Sequence changes in a nanobody modelled against a DUF4031 domain-containing protein

The target was a DUF4031 domain-containing protein from Bacteroidota.

Target sequence: MALVRFHWDFFGPDAVPTAEHFCRHVEEFCDREGITRPRTWTSAFPARCVATLECEEAHMRTVRDALRPKRAERIISP

Starting nanobody, numbered sequentially along the chain: DVQLQASGGGSVQAGGSLRLSCVASQNIDDFIFIGWYRQVPGSQRERVALILFEHIFYAGSVEGRFTISRDNAKNSIYLQMNNLKPEDSAVYYCRAISERSYWGQGTQVTVSS

The two are predicted to dock like this:
């Protein structure tokens, strides 16, 4: 099964807690929509924090249309 | 910069109703999510209700009693709070998130037994 990752960028002094908070809401969205076993995390950089959702590619349209990520990429498993 | 103006708090008896309003300085559709949080002294702010684009989420403790809604023409969201309980007493905050997080000032809700 192919996986996809979606990303959102957060800025400012509260970027880290904002990205973490966003991930909790994404998890609730996935539960409500029947997207099983989503993986979320945050990645902190000096100027921003990135929230990431990884899920099965079958859910790409649902996530893209509802959550409007900044970027998405397909993950190729070895 | 985004400004949020919350209003509508007050004192009511248990079982009563209040309606909170939050006016944003820009279109509601510009936010990833917008909604209501509450805080009692000594605790962290907790989510009460929010709109994530077209989807609405509630805290379990308020589901069925509170209703969040929006009026895009007025750049506003609302929280209709019915069947209020003493444990709903808190300062209520409007929050909007786009690339950054923005908070309104609090409005006090006090529910008497």
């Amino acid at each position: 099964m192919a996986l996809v990752r979606f990303h959102w960028d957060f800025f400012g002094p509260d970027a880290v807690p904002t990205a973490e908070h966003f991930c909790r809401h994404v998890e609730e969205f996935c539960d409500r929509e029947g997207i099983t076993r989503p993986r979320t995390w945050t990645s902190a950089f000096p100027a921003r924090c990135v929230a990431t959702l990884e899920c099965e590619e079958a859910h790409m349209r649902t996530v893209r249309d509802a959550l409007r990520p900044k970027r998405a990429e397909r993950i190729i498993s070895p | 910069d985004v400004q949020l103006q919350a209003s509508g708090g007050g004192s009511v008896q248990a079982g009563g109703s209040l309606r909170l309003s939050c006016v944003a300085s820009q279109n509601i559709d510009d936010f990833i999510f917008i909604g209501w949080y509450r805080q009692v002294p000594g605790s962290q702010r907790e989510r009460v209700a929010l709109i994530l684009f077209e989807h609405i989420f509630y805290a379990g403790s308020v589901e069925g009693r509170f209703t969040i809604s929006r009026d895009n023409a007025k750049n506003s969201i609302y929280l209709q709070m019915n069947n209020l309980k003493p444990e709903d007493s808190a300062v209520y905050y409007c929050r909007a998130i786009s690339e950054r997080s923005y908070w309104g000032q609090g409005t006090q809700v006090t529910v008497s037994s």

All structures and binding outcomes were computed, and none was tested by experiment.

(1) The first variant combined I32M, H55W and I97L. In the binder, I32 (CDR1) had contacted target F10 and F22, H55 (CDR2) target F29, and I97 (CDR3) target F10 and T18. Its predicted binding was judged worse, and the parent sequence was kept. No reliable pose emerged, and no single change could be blamed.

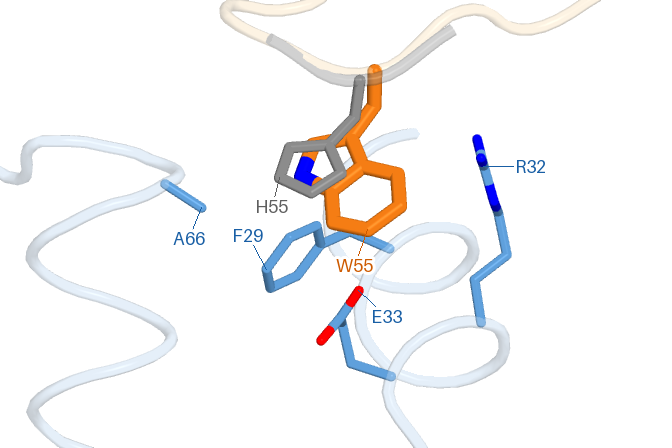
H55W beside target F29, R32, E33 and A66, with the old side chain gray, the new one orange and target residues blue. Here and below, any dashes link polar atoms that lie close in one sampled model; the text counts only contacts that most of the models share.

(2) F53Y added a hydroxyl to a CDR2 ring that lay against target A66, L67 and R68. The variant performed like the parent sequence in the model and was not adopted. Tyrosine retained target L67 and R68 but lost A66, so a ring of similar size appeared sufficient.

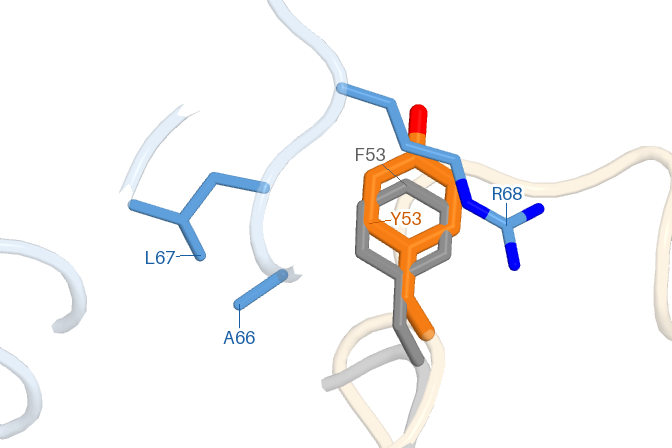
F53Y beside target A66, L67 and R68.

(3) D29S, L52F, E54R and S98N were made together. Binder L52 (CDR2) had contacted target L67, while binder D29 (CDR1) and E54 (CDR2) only grazed target R68, and binder S98 (CDR3) target F10. The predicted hold on the target tightened, and this became the parent sequence. Binder F52 reached target F22, H25 and V26 as well as L67. Binder S29 and R54 had no stable contacts, and N98 remained peripheral. Fuller packing of a largely nonpolar patch was a plausible cause, though this variant did not isolate it.

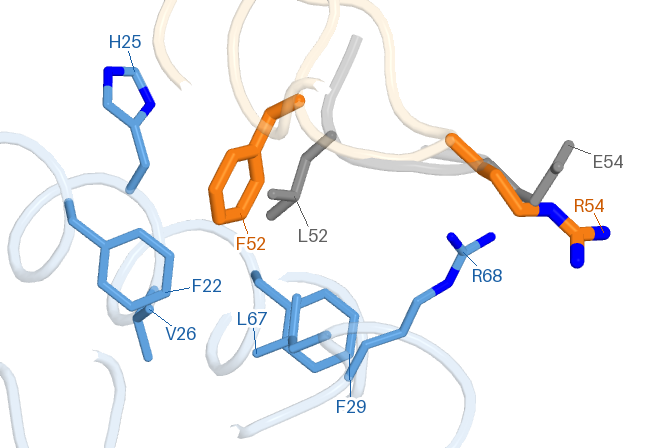
L52F and E54R with target F22, H25, V26, F29, L67 and R68.

(4) The next changes were F33V, F57W and E99F. Binder F33 (CDR1) had rested on target H21, F22 and H25, and binder F57 (CDR2) on target E28 and R32. Binder E99 (CDR3) had packed and formed a backbone hydrogen bond with target F11, and made a salt bridge to target K70. The predicted verdict was severe impairment, and the variant was dropped. Without a dependable pose, the cause remained unresolved.

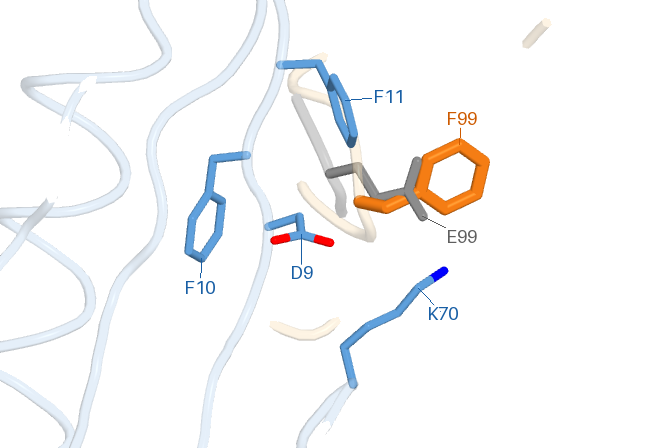
E99F near target D9, F10, F11 and K70.

(5) I32N placed a polar amide where the binder had contacted target F10 and F22. The parent sequence was outperformed by a wide predicted margin, and I32N was carried forward. Asparagine merely brushed target R68, but contacts appeared elsewhere: binder R54 formed a salt bridge with target E33, binder H55 met target R32, and binder R95 (CDR3) hydrogen-bonded to target T18. Removing the branched side chain may have let the loops settle more favorably.

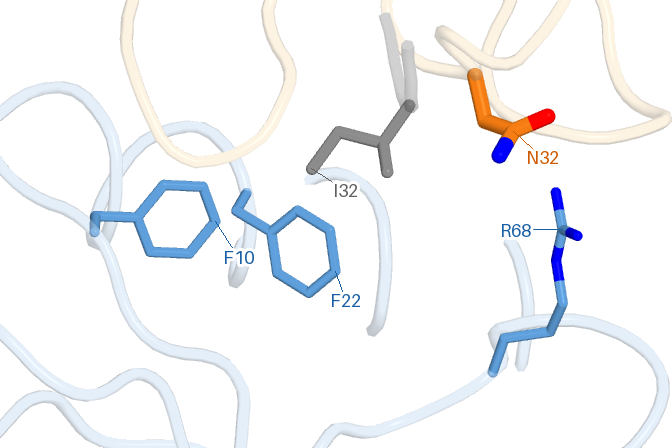
I32N with target F10, F22 and R68.

(6) F57M replaced a binder ring then touching target H25, E28 and R32. The model expected binding to hold level, and the parent sequence was kept. Methionine contacted target E28, F29 and R32, while the binder's R54 salt bridge and the contact of H55 with target R32 disappeared. A flexible nonpolar chain could apparently stand in for the ring.

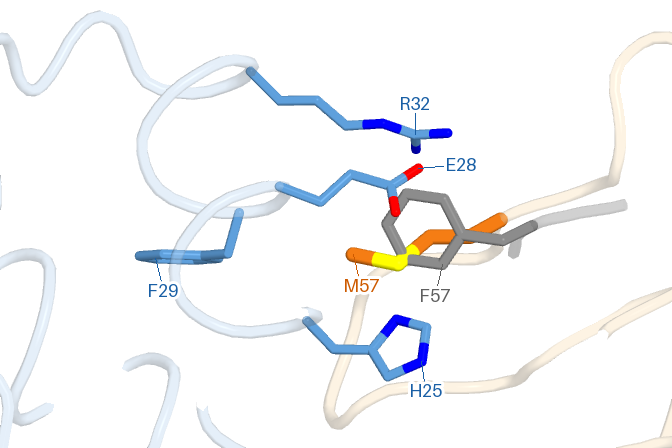
F57M beside target H25, E28, F29 and R32.

(7) F33W enlarged a binder residue that lay against target H21 and F22. Against the parent sequence, its predicted binding was judged worse, and it was discarded. Tryptophan additionally reached target F10, T18 and H25, but binder I97 lost target T18. The indole may have crowded CDR3, offsetting its wider reach.

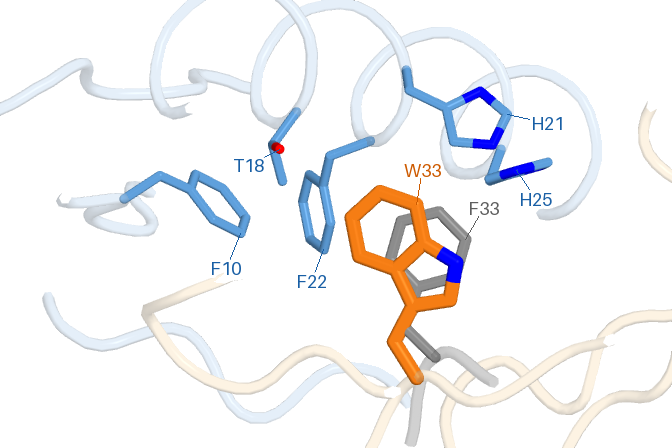
F33W among target F10, T18, H21, F22 and H25.

(8) This variant carried F53M, R54G, N98K and E99K. Binder F53 had contacted target F22, A66 and L67, binder R54 target E33 and A66, and binder E99 target F11 and K70. Binder N98 had grazed target F10. The variant greatly underperformed the parent sequence in the model and was rejected. No reliable pose was found. Losing a ring and the partners of two salt bridges could each have contributed.

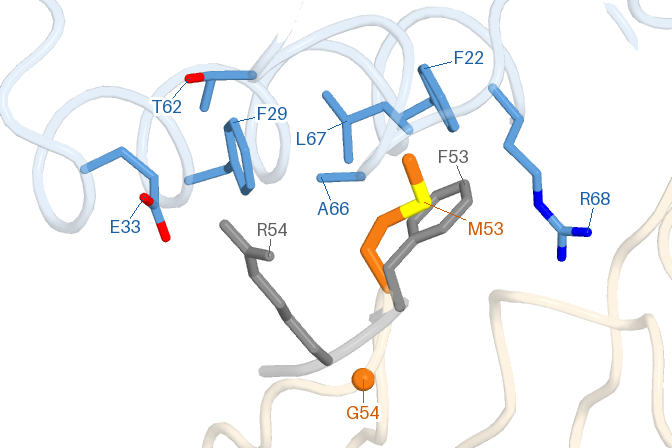
F53M and R54G near target F22, F29, E33, A66 and L67, with the variant superimposed on the parent's pose.

(9) E99Q neutralized the binder residue that held target F11 and paired with target K70. The predicted hold tightened, and the variant became the parent sequence. Glutamine preserved the backbone hydrogen bond and packing with target F11 and still touched K70, while binder F52 gained target F29. The salt bridge thus seemed dispensable, perhaps because exposed ion pairs compete with water.

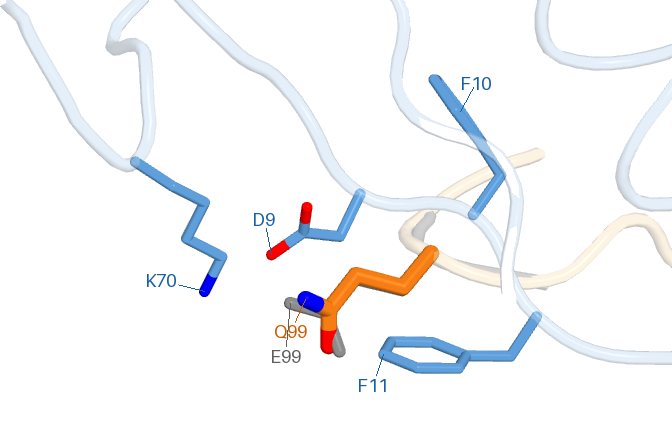
E99Q near target D9, F10, F11 and K70.

(10) F33D, R54L and I56Y were combined. Binder F33 had contacted target H21, F22 and H25, binder R54 had paired with target E33, and the backbone of binder I56 (CDR2) had hydrogen-bonded to target R32. The predicted verdict was improvement, and all three changes were carried forward. Binder D33 hydrogen-bonded to target H25, Y56 kept the backbone bond, and L54 had no lasting contact. Binder R95 exchanged its bond to target T18 for bonding and packing with H21. Packing was lost between binder R47 and target H25, and between binder H55 and target E33. Polar pairing with the target histidines may have helped, but no change was isolated.

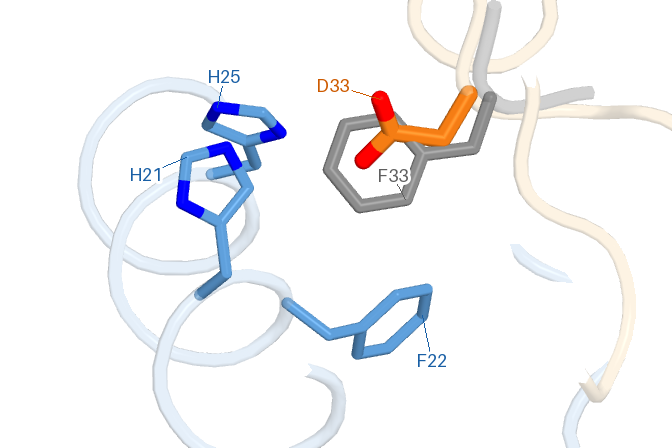
F33D beside target H21, F22 and H25.

(11) F53W enlarged the binder ring lying on target F22, A66 and L67. The parent sequence was predicted to be by far the better binder and was retained. Tryptophan traded target F22 for R68, and binder framework residue Y37 lost its hydrogen bond and packing with target H21. The extra bulk probably displaced the binder.

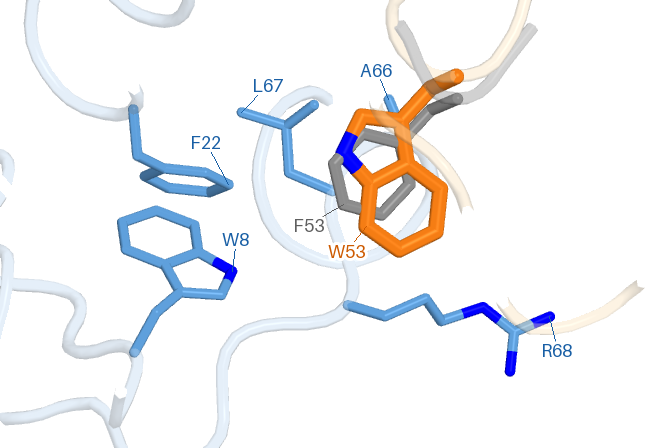
F53W among target W8, F22, A66, L67 and R68.

(12) F52Q put an amide in place of the binder ring contacting target F22, H25, V26, F29 and L67. The model expected binding to fall sharply, and the change was discarded. No dependable pose remained, consistent with a polar group being poorly suited to this mostly hydrophobic patch.

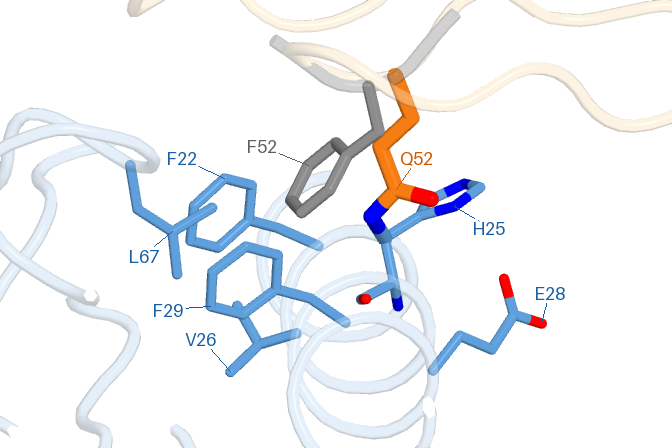
F52Q near target F22, H25, V26, F29 and L67.

(13) F52L restored the binder's original leucine at the same site. Its predicted binding was judged worse, so phenylalanine stayed. Leucine kept target F22, H25 and L67 but missed V26 and F29. New packing of binder R47 on target H25 and binder F57 on target F29 evidently did not compensate. This supported a contribution from L52F in variant 3.

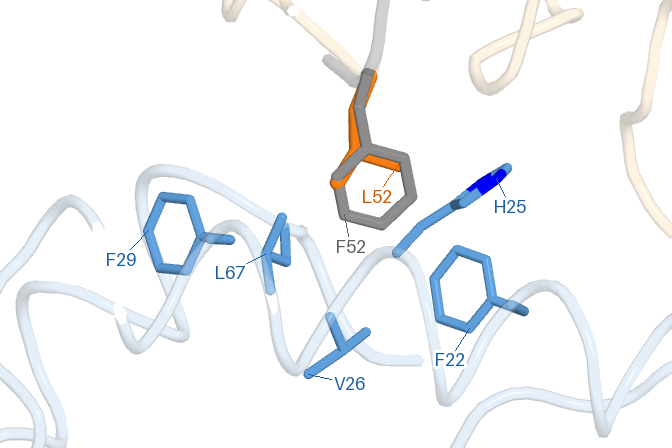
F52L among target F22, H25, V26, F29 and L67.

(14) Q99E returned a charge to the binder residue contacting target F11. The variant performed like the parent sequence in the model, and glutamine was kept. The salt bridge to target K70 reappeared, and the F11 contacts persisted. Glutamine's earlier advantage therefore seemed to depend on the surrounding sequence, and the ion pair brought no predicted gain in either comparison.

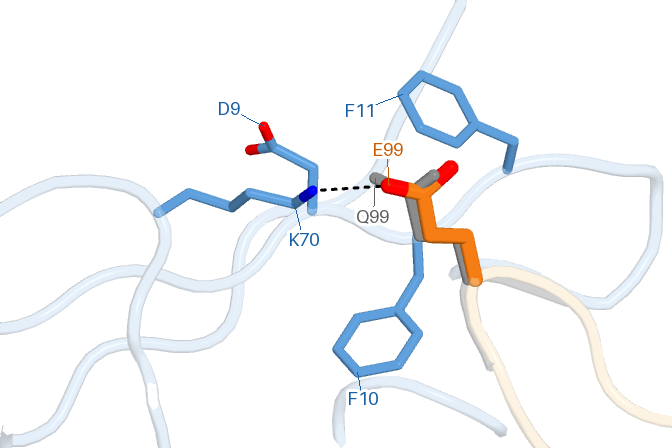
Q99E near target D9, F10, F11 and K70.

(15) H55Y, F57H and S101H were introduced together. Binder H55 had contacted target F29 and R32 and hydrogen-bonded to E33. Binder F57 had rested on target E28 and R32, and binder S101 (CDR3) on target T18. The predicted hold loosened greatly, and the variant was dropped. Binder Y55 kept the old contacts, and H101 touched target D14 and hydrogen-bonded to T18, but H57 only skimmed its partners. Binder Y37 lost target H21, and binder F52 lost target F29. Poorer packing at binder position 57 was one possible cause.

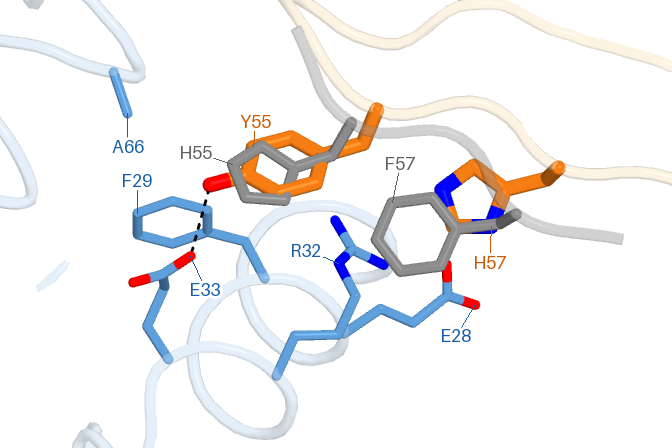
H55Y and F57H near target E28, F29, R32, E33 and A66.

(16) This variant combined F52I, Y56D and R100F. Binder F52 had filled the patch around target F22, V26 and L67, the backbone of binder Y56 had bonded to target R32, and binder R100 (CDR3) had contacted target F11. The predicted verdict was severe impairment, and the parent sequence stood. No reliable pose emerged. Loss of the F52 ring was a likely contributor, given variants 12 and 13.

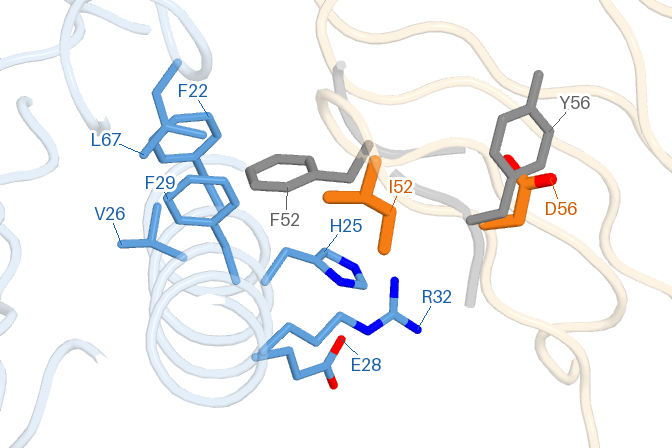
F52I and Y56D near target F22, H25, V26, F29, R32 and L67.

(17) F52P placed proline at the binder position contacting target F22, H25, V26, F29 and L67. The parent sequence was predicted to bind far better and was kept. The variant could not be placed with confidence. Proline lacks phenylalanine's reach and may also have distorted the CDR2 backbone.

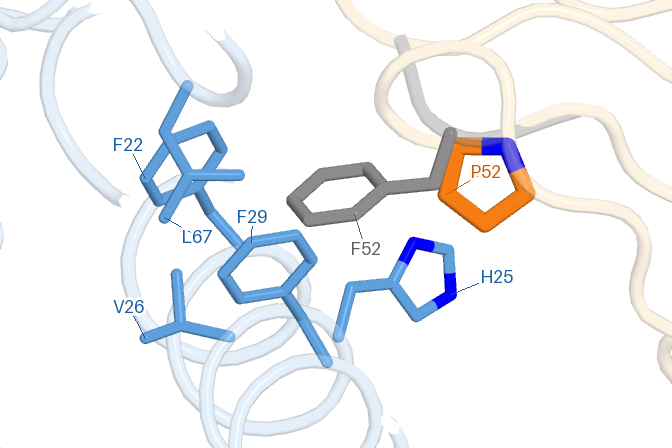
F52P near target F22, H25, V26, F29 and L67.

(18) F53M was made alone, replacing the binder ring on target F22, A66 and L67. The model expected binding to fall steeply, and the change was rejected. Methionine retained target F22 and L67 but lost A66. That modest difference did not fully explain the drop, although a flat, rigid ring may fit here better than a flexible chain.

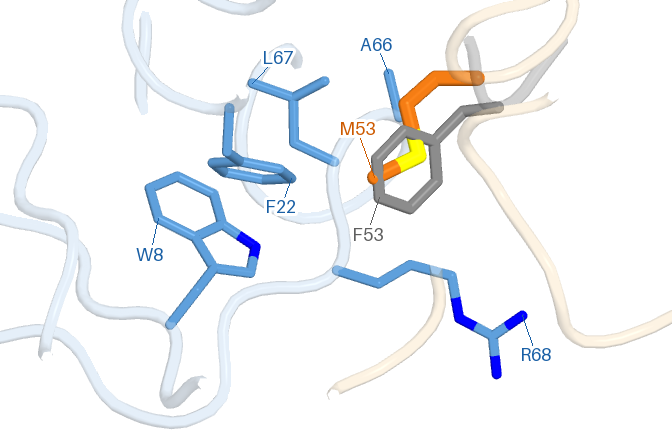
F53M among target W8, F22, A66, L67 and R68.

(19) F53N, Y56V and F57L altered CDR2 together. Binder F53 had contacted target F22, A66 and L67, binder Y56 had bonded to target R32, and binder F57 had rested on target E28 and R32. Predicted binding was judged far worse, and the parent sequence was retained. Binder N53 touched only target A66, V56 lost the backbone bond, and L57 kept both partners. Binder H55 gained packing with target E33, while binder I97 lost target T18. Reduced coverage of target F22 and L67 probably contributed, though it was not isolated.

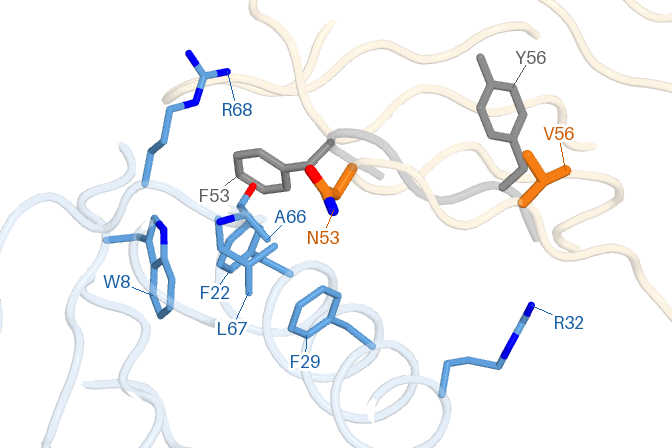
F53N and Y56V near target F22, F29, R32, A66, L67 and R68.

Variant 10 was the best design overall, with a confidently modelled interface and far better predicted binding than the start. It carried D29S, I32N, F33D, L52F, E54L, I56Y, S98N and E99Q.

Final sequence: DVQLQASGGGSVQAGGSLRLSCVASQNISDFNDIGWYRQVPGSQRERVALIFFLHYFYAGSVEGRFTISRDNAKNSIYLQMNNLKPEDSAVYYCRAINQRSYWGQGTQVTVSS

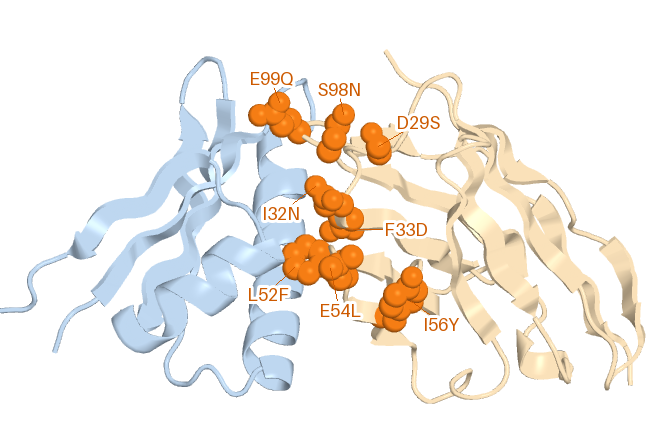
The final complex, with the target pale blue, the binder pale orange and side chains that differ from the start shown as orange spheres.

The predictions favored adjacent CDR2 rings on the target's hydrophobic patch. Binder position 52 did best with phenylalanine, spanning target F22, H25, V26, F29 and L67. Position 53 favored phenylalanine against target F22, A66 and L67, with tyrosine equivalent in the starting sequence. Binder position 57 accepted phenylalanine or methionine along target E28 and R32, and position 32 did far better with asparagine than isoleucine.

Polar contacts surrounded this core in the final model, though most were not tested individually. Binder Y37 and R95 hydrogen-bonded to target H21, and binder D33 and R47 to target H25, with R47 also pairing with target E28. Binder H55 bonded to target E33, and the backbone of binder Y56 to target R32. In CDR3, binder I97 and S101 met target T18, and binder R100 met target F11. Glutamine or glutamate at binder position 99 maintained the backbone bond to target F11, with no need for a salt bridge to K70.

The predictions disfavored smaller, polar or proline residues at binder position 52, methionine at 53, and tryptophan at 33 or 53.